Researcher: The target is a DUF192 domain-containing protein from unclassified Elusimicrobiota.

Target sequence: MHFRQLLVNSEPAGIKIQIASKSLHRLKGWMLKKDVPDNGLLLTPCNGIHTFCMYFPIDAIFLNTRNKIIRISNLAPWRVIPIVPAARSVLELPAGWAHKLLLKCGDHLHFTL

Starting minibinder: DLAEVLRELRRVAKEGKDPKGKLEKIYRRLMILAFRAIKKGKFSASTRKALVRILEEYFRVAEKIDAEQ

Backbone model:
Amino acid sequence: MHFRQLLVNSEPAGIKIQIASKSLHRLKGWMLKKDVPDNGLLLTPCNGIHTFCMYFPIDAIFLNTRNKIIRISNLAPWRVIPIVPAARSVLELPAGWAHKLLLKCGDHLHFTL
Amino acid sequence: DLAEVLRELRRVAKEGKDPKGKLEKIYRRLMILAFRAIKKGKFSASTRKALVRILEEYFRVAEKIDAEQ
Repeated sequence: MHFRQLLVNSEPAGIKIQIASKSLHRLKGWMLKKDVPDNGLLLTPCNGIHTFCMYFPIDAIFLNTRNKIIRISNLAPWRVIPIVPAARSVLELPAGWAHKLLLKCGDHLHFTL
Repeated sequence: DLAEVLRELRRVAKEGKDPKGKLEKIYRRLMILAFRAIKKGKFSASTRKALVRILEEYFRVAEKIDAEQ
């Protein structure tokens, strides 16, 4: 329903991000979704993810409290990543978007109206 | 096991509320079962289909209860 615009190091990335801050929304994420979305999903608070019951791969972008990228992982469906202790949120993108947007560890993200 | 998880989920659905937080426990059990099946290489198509069906019902129940509270 409500989307944010993604900024990478203060530059518009041209993609929309949905915020999942309520616990049930965070648990569900993109589980059971059959079509690849045309947006990102920010899970907050969050320091670990899985892709159980997903129908498509994703790029998982782990962020610290200052929204600095500290880890980027590409995940096939039916996978889990160990907890990332420094992470406070996770941005999920359709697979390949992290590469297309040239994201790297150390980049700072902003989620604006 | 999955049959016991499904029975517990259906009890919560019949009650229409979850004051004791049983839904959180059910979710954790499903994730543990899925993780163990993947880790041990015992992850058949039928097991995946069963997990999908139970999680579909899980979110249907959880979303209904959340909307009514």

Modeller: All structures and outcomes here are computed predictions about the interface, not measurements.

Researcher: Does Met31→Ile, in binder helix 2, undermine what the starting design does well?

Modeller: No, it is predicted to keep pace. Both side chains rest against target His50 and Phe52, so either hydrophobic shape seems to serve. The starting design remains the running best.

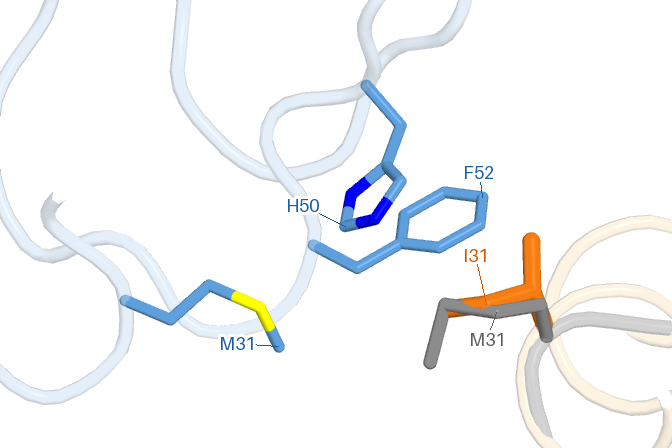
Met31→Ile beside target His50 and Phe52, with the old side chain gray, the new one orange and target residues blue. The close-ups each come from a single predicted structure, whose polar contacts are dashed; some don't hold up in repeat predictions, and the text doesn't count them.

Researcher: Could Ile38→Leu, also in helix 2, cost the binder some grip?

Modeller: No, the predicted grip tightens. Isoleucine touches target Phe52 and Trp78; leucine keeps Phe52 and trades Trp78 for Arg79 and Val80. Binder Phe43 also gains contact with target Phe52. Branching farther from the backbone may fit this patch better. Leu38 joins the running best.

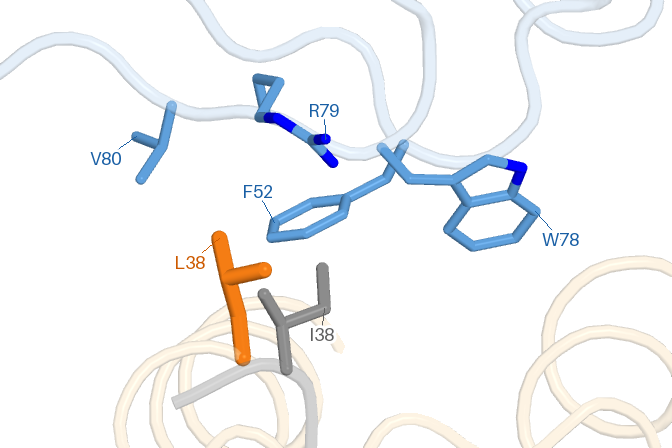
Ile38→Leu with target Phe52, Trp78, Arg79 and Val80.

Researcher: Sort Tyr27→Met, in helix 2: stronger binder, weaker binder or no change?

Modeller: A far weaker binder, by prediction. Tyrosine lies against target Leu27 and hydrogen-bonds to its backbone and to target His50. Methionine keeps only the packing. Binder Tyr58 now reaches target Leu27, but apparently cannot make up for the missing bonds.

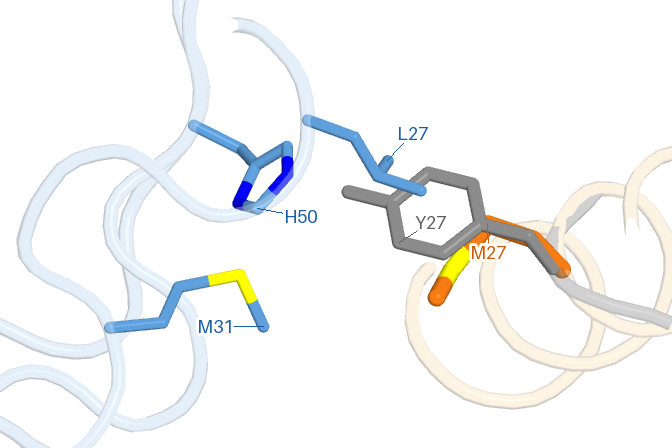
Tyr27→Met with target Leu27, Met31 and His50.

Researcher: Does the Asp66→Glu variant, changed in helix 3, retain less affinity than the running best?

Modeller: No, predicted affinity is about the same. Aspartate sits against target Leu24, while the longer glutamate only grazes it, suggesting this contact matters little. Asp66 stays.

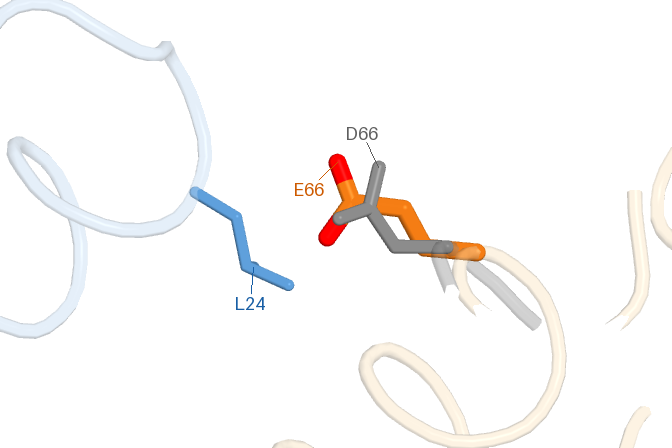
Asp66→Glu with target Leu24.

Researcher: Is Phe59→Ile, in helix 3, an upgrade for binding?

Modeller: No, it is a large predicted downgrade. The ring spans target Leu24, Leu27, Lys28 and Met31, whereas isoleucine reaches only Lys28. Binder Leu55 picks up target Leu32, but binder Leu51 loses target Cys53 and Trp78. Being hydrophobic seems insufficient without the ring's breadth.

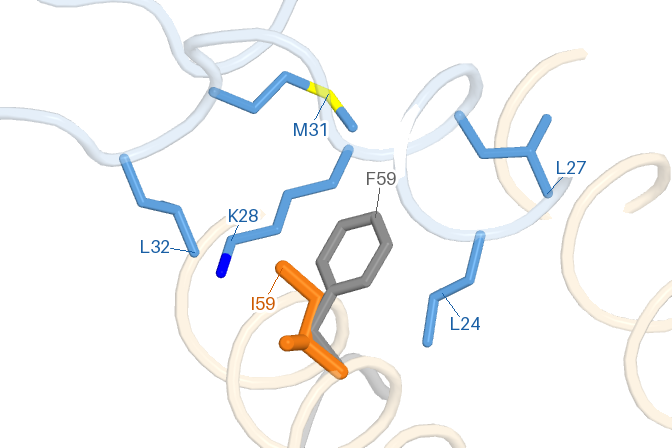
Phe59→Ile with target Leu24, Leu27, Lys28 and Met31.

Researcher: Would Leu55→His, in helix 3, be a gain or a loss?

Modeller: Neither, as modelled, so it is not kept. Histidine meets target Met31 and Cys53 as leucine does. Binder Tyr27 loses its bond to the target backbone, and binder Leu51 leaves target Cys53, with no evident net cost.

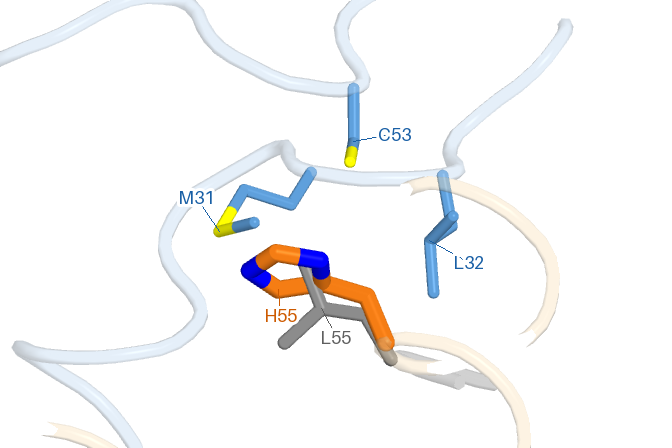
Leu55→His with target Met31, Leu32 and Cys53.

Researcher: Does Phe35→Pro, in helix 2, undermine the running best?

Modeller: Yes, predicted binding suffers badly. Phenylalanine contacts target Val80, while proline finds no lasting partner. The binder shifts, bringing its Leu2 onto target Phe52 and its Val5 onto target His50 and Phe52, while its Tyr27 loses both packing and hydrogen bonds. Proline lacks a backbone amide hydrogen and may distort the helix.

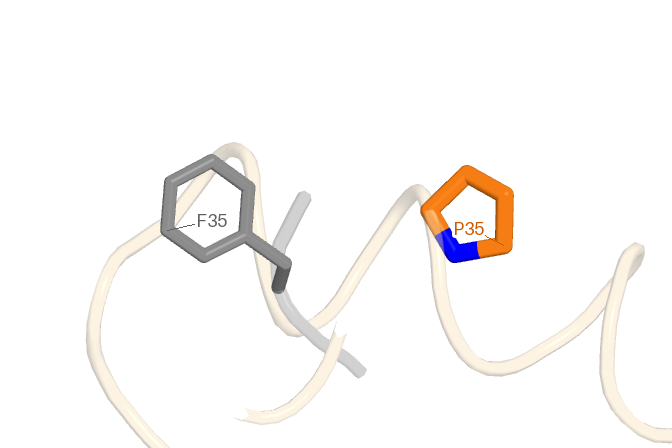
Phe35→Pro, with the old binder laid onto the new pose.

Researcher: Could Leu38→Val cost the binder some grip?

Modeller: Yes, the modelled grip loosens. Valine keeps target Phe52 but gives up Arg79 and Val80. It is shorter than leucine and, like isoleucine, branches next to the backbone, which probably limits its reach.

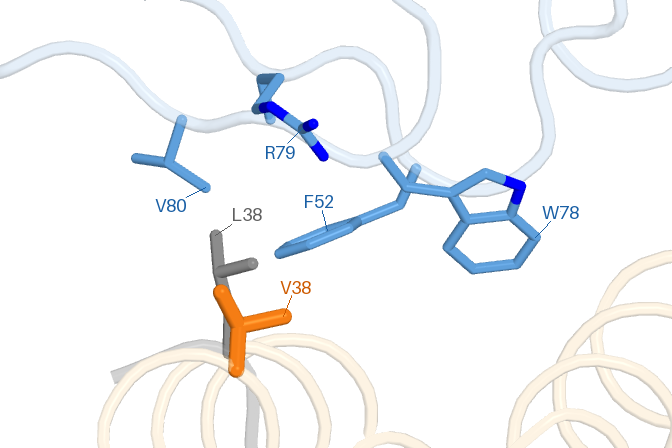
Leu38→Val with target Phe52, Trp78, Arg79 and Val80.

Researcher: Where does Phe59→Lys belong: stronger, weaker or unchanged?

Modeller: Far weaker, in the prediction. The binder can no longer be placed reliably on the target, so there are no new contacts to interpret. A flexible, charged chain is presumably a poor substitute for a ring against target Leu24, Leu27 and Met31, especially beside the positive Lys28.

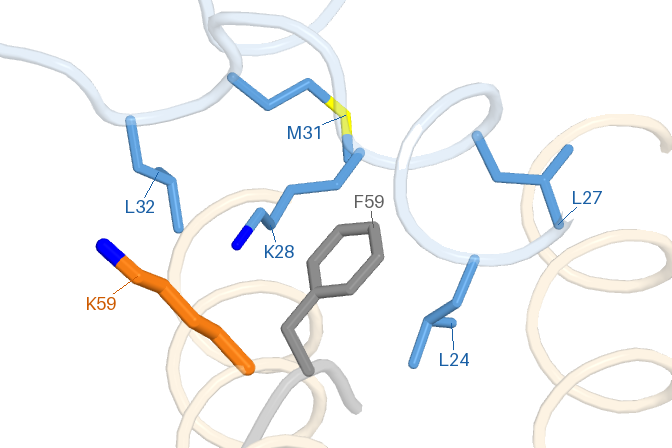
Phe59→Lys with target Leu24, Leu27, Lys28 and Met31.

Researcher: Does Arg48→Trp, in helix 3, leave the binder with less affinity?

Modeller: Yes, much less is predicted. Tryptophan keeps arginine's contact with target Trp78 and adds Tyr55. However, binder Tyr27 loses its bond to the target backbone, and binder Phe43 and Val52 lose target Phe52 and Cys53, respectively. The rigid bulk may unsettle the wider interface.

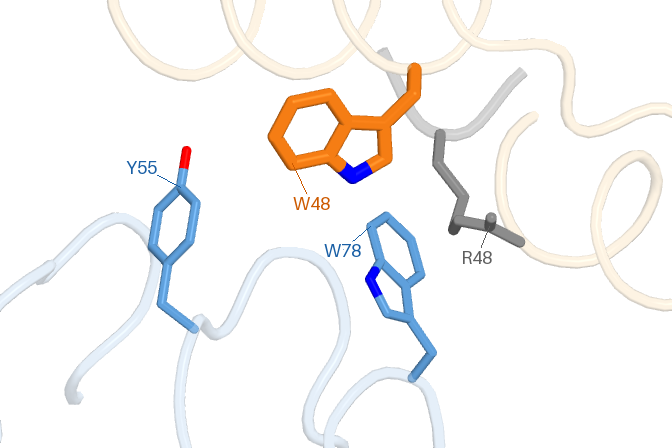
Arg48→Trp with target Tyr55 and Trp78.

Researcher: Is Leu55→Ala an upgrade over the running best?

Modeller: Yes, it is a predicted upgrade. Leucine touches target Met31 and Cys53; alanine touches Leu32 instead, and binder Leu51 loses target Cys53. The contacts alone do not explain the gain, though a small, helix-favoring residue may let the surfaces settle together. Ala55 is carried forward with Leu38.

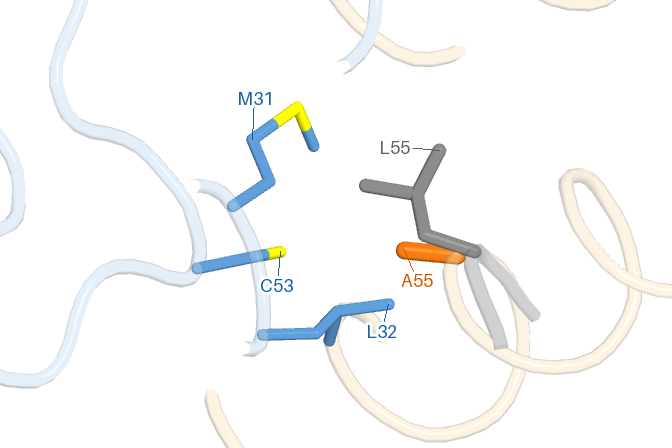
Leu55→Ala with target Met31, Leu32 and Cys53.

Researcher: Would Ile54→Val, next door in helix 3, be a gain or a loss?

Modeller: Neither is predicted. Both residues lack a consistent contact with the target, which probably makes the trimming unimportant. Ile54 stays.

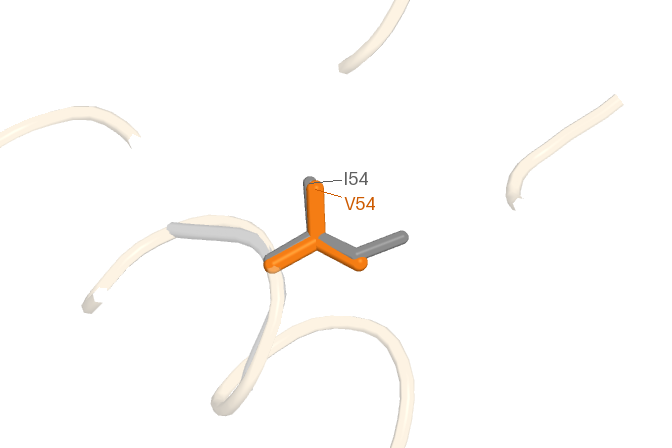
Ile54→Val in the binder.

Researcher: Does Met31→Ile undermine the running best now that it carries Leu38 and Ala55?

Modeller: No, computed binding keeps pace in this trial too. Methionine here touches only target His50, and isoleucine adds Phe52 without a clear benefit. The binder keeps Met31.

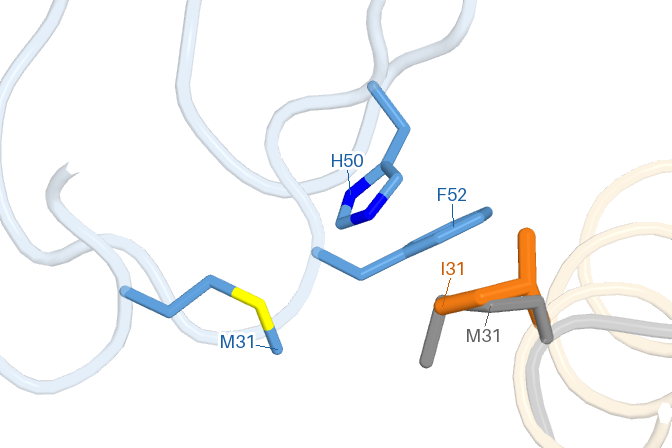
Binder Met31→Ile with target Met31, His50 and Phe52.

Researcher: Could Tyr27→Leu cost the binder some of its hold?

Modeller: Yes, the predicted hold loosens sharply. Leucine contacts target Leu24 and Leu27 but cannot supply tyrosine's hydrogen bonds. Binder Glu24 and Arg28 gain bonds to target Ser23, yet binder Phe59 loses target Leu24 and Leu27, and binder Ala62 loses target Leu24. As with methionine, the hydroxyl-bearing ring seems hard to replace.

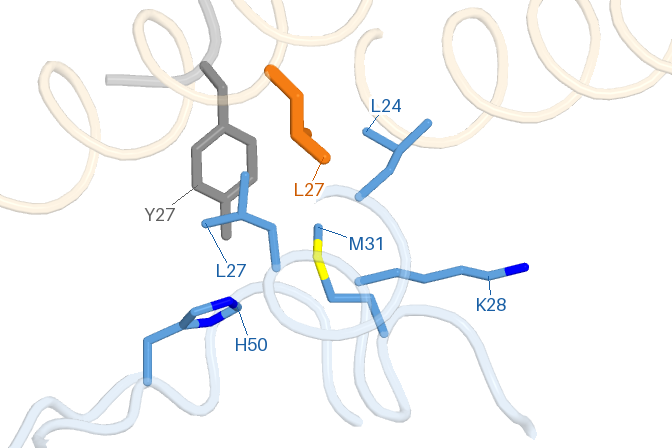
Binder Tyr27→Leu with target Leu24, Leu27 and His50.

Researcher: Sort Arg48→Gln: stronger, weaker or no change?

Modeller: Essentially no predicted change. Glutamine leans on target Trp78 as arginine does. Given the tryptophan trial, a slim, flexible side chain seems to matter more than positive charge. Arg48 stays.

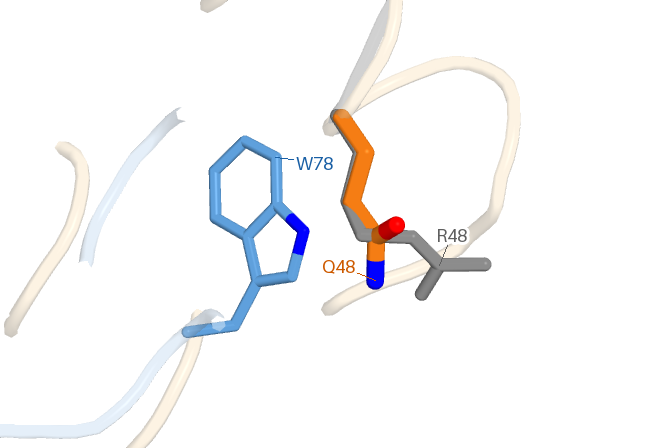
Arg48→Gln with target Trp78.

Researcher: Does the Ala55→Gln variant retain less affinity than the running best?

Modeller: Yes, it is expected to retain less. Glutamine keeps target Leu32 and adds Met31 and Cys53. Leucine and histidine also reach that pair, so this position seems to reward smallness over extra contact. Burying a polar amide may carry a further cost.

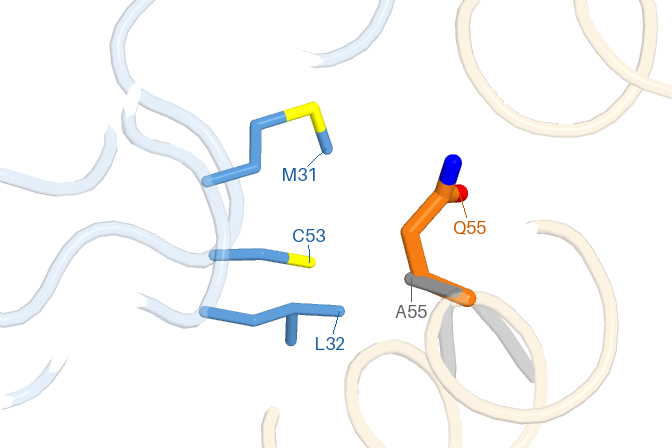
Ala55→Gln with target Met31, Leu32 and Cys53.

Researcher: Is Phe43→Leu, in the loop between binder helices 2 and 3, an upgrade?

Modeller: Yes, as modelled, and the replacement is kept. Phenylalanine touches target Phe52 and Trp78; leucine keeps only Trp78, while binder Phe35 gains target Phe52. The smaller loop residue may leave room for that helix 2 ring to settle in.

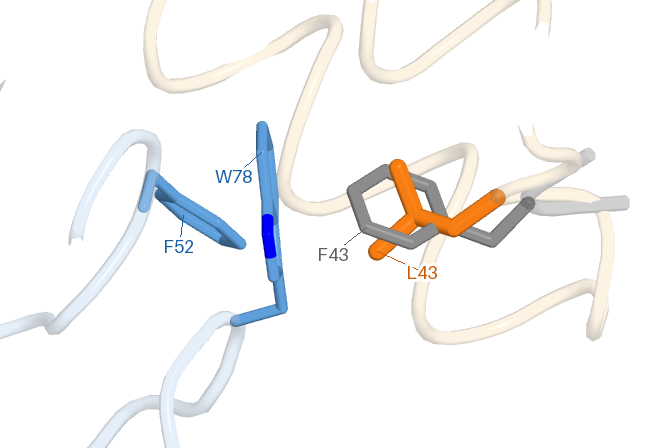
Phe43→Leu with target Phe52 and Trp78.

Researcher: Which design is best overall?

Modeller: The one combining Ile38→Leu, Leu55→Ala and Phe43→Leu. It is predicted to bind far better than the start, with a confidently modelled interface.

Final sequence: DLAEVLRELRRVAKEGKDPKGKLEKIYRRLMILAFRALKKGKLSASTRKALVRIAEEYFRVAEKIDAEQ

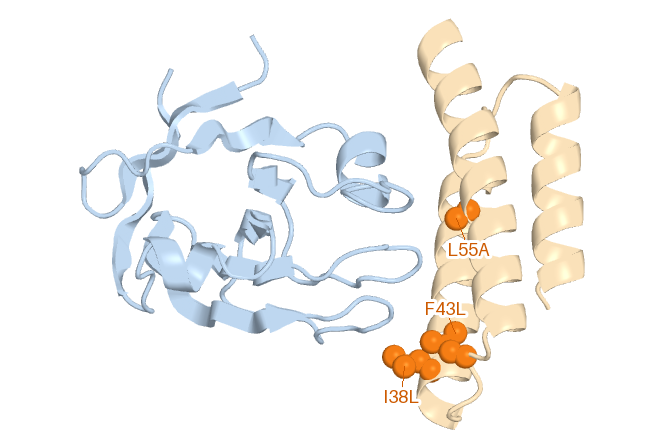
The final complex, with the target pale blue, the binder pale orange and side chains that differ from the start as orange spheres.

Researcher: What does this target want from a binder?

Modeller: The predictions favor a largely hydrophobic interface with aromatic anchors. Binder Tyr27 supplies hydrogen bonds to target His50 and the target Leu27 backbone, while binder Phe59 covers target Leu24, Leu27, Lys28 and Met31. Around target Phe52, Trp78 and Val80, they favor binder Phe35 with leucines at 38 and 43. Beside target Leu32, they prefer a small alanine at binder position 55.

Elsewhere on the binder, they tolerate isoleucine at 31, glutamine at 48, valine at 54 and glutamate at 66. They argue against removing the rings at 27 or 59, putting proline at 35, shortening 38 to valine, or enlarging 48 to tryptophan or 55 to glutamine, even where the larger side chain touches more of the target.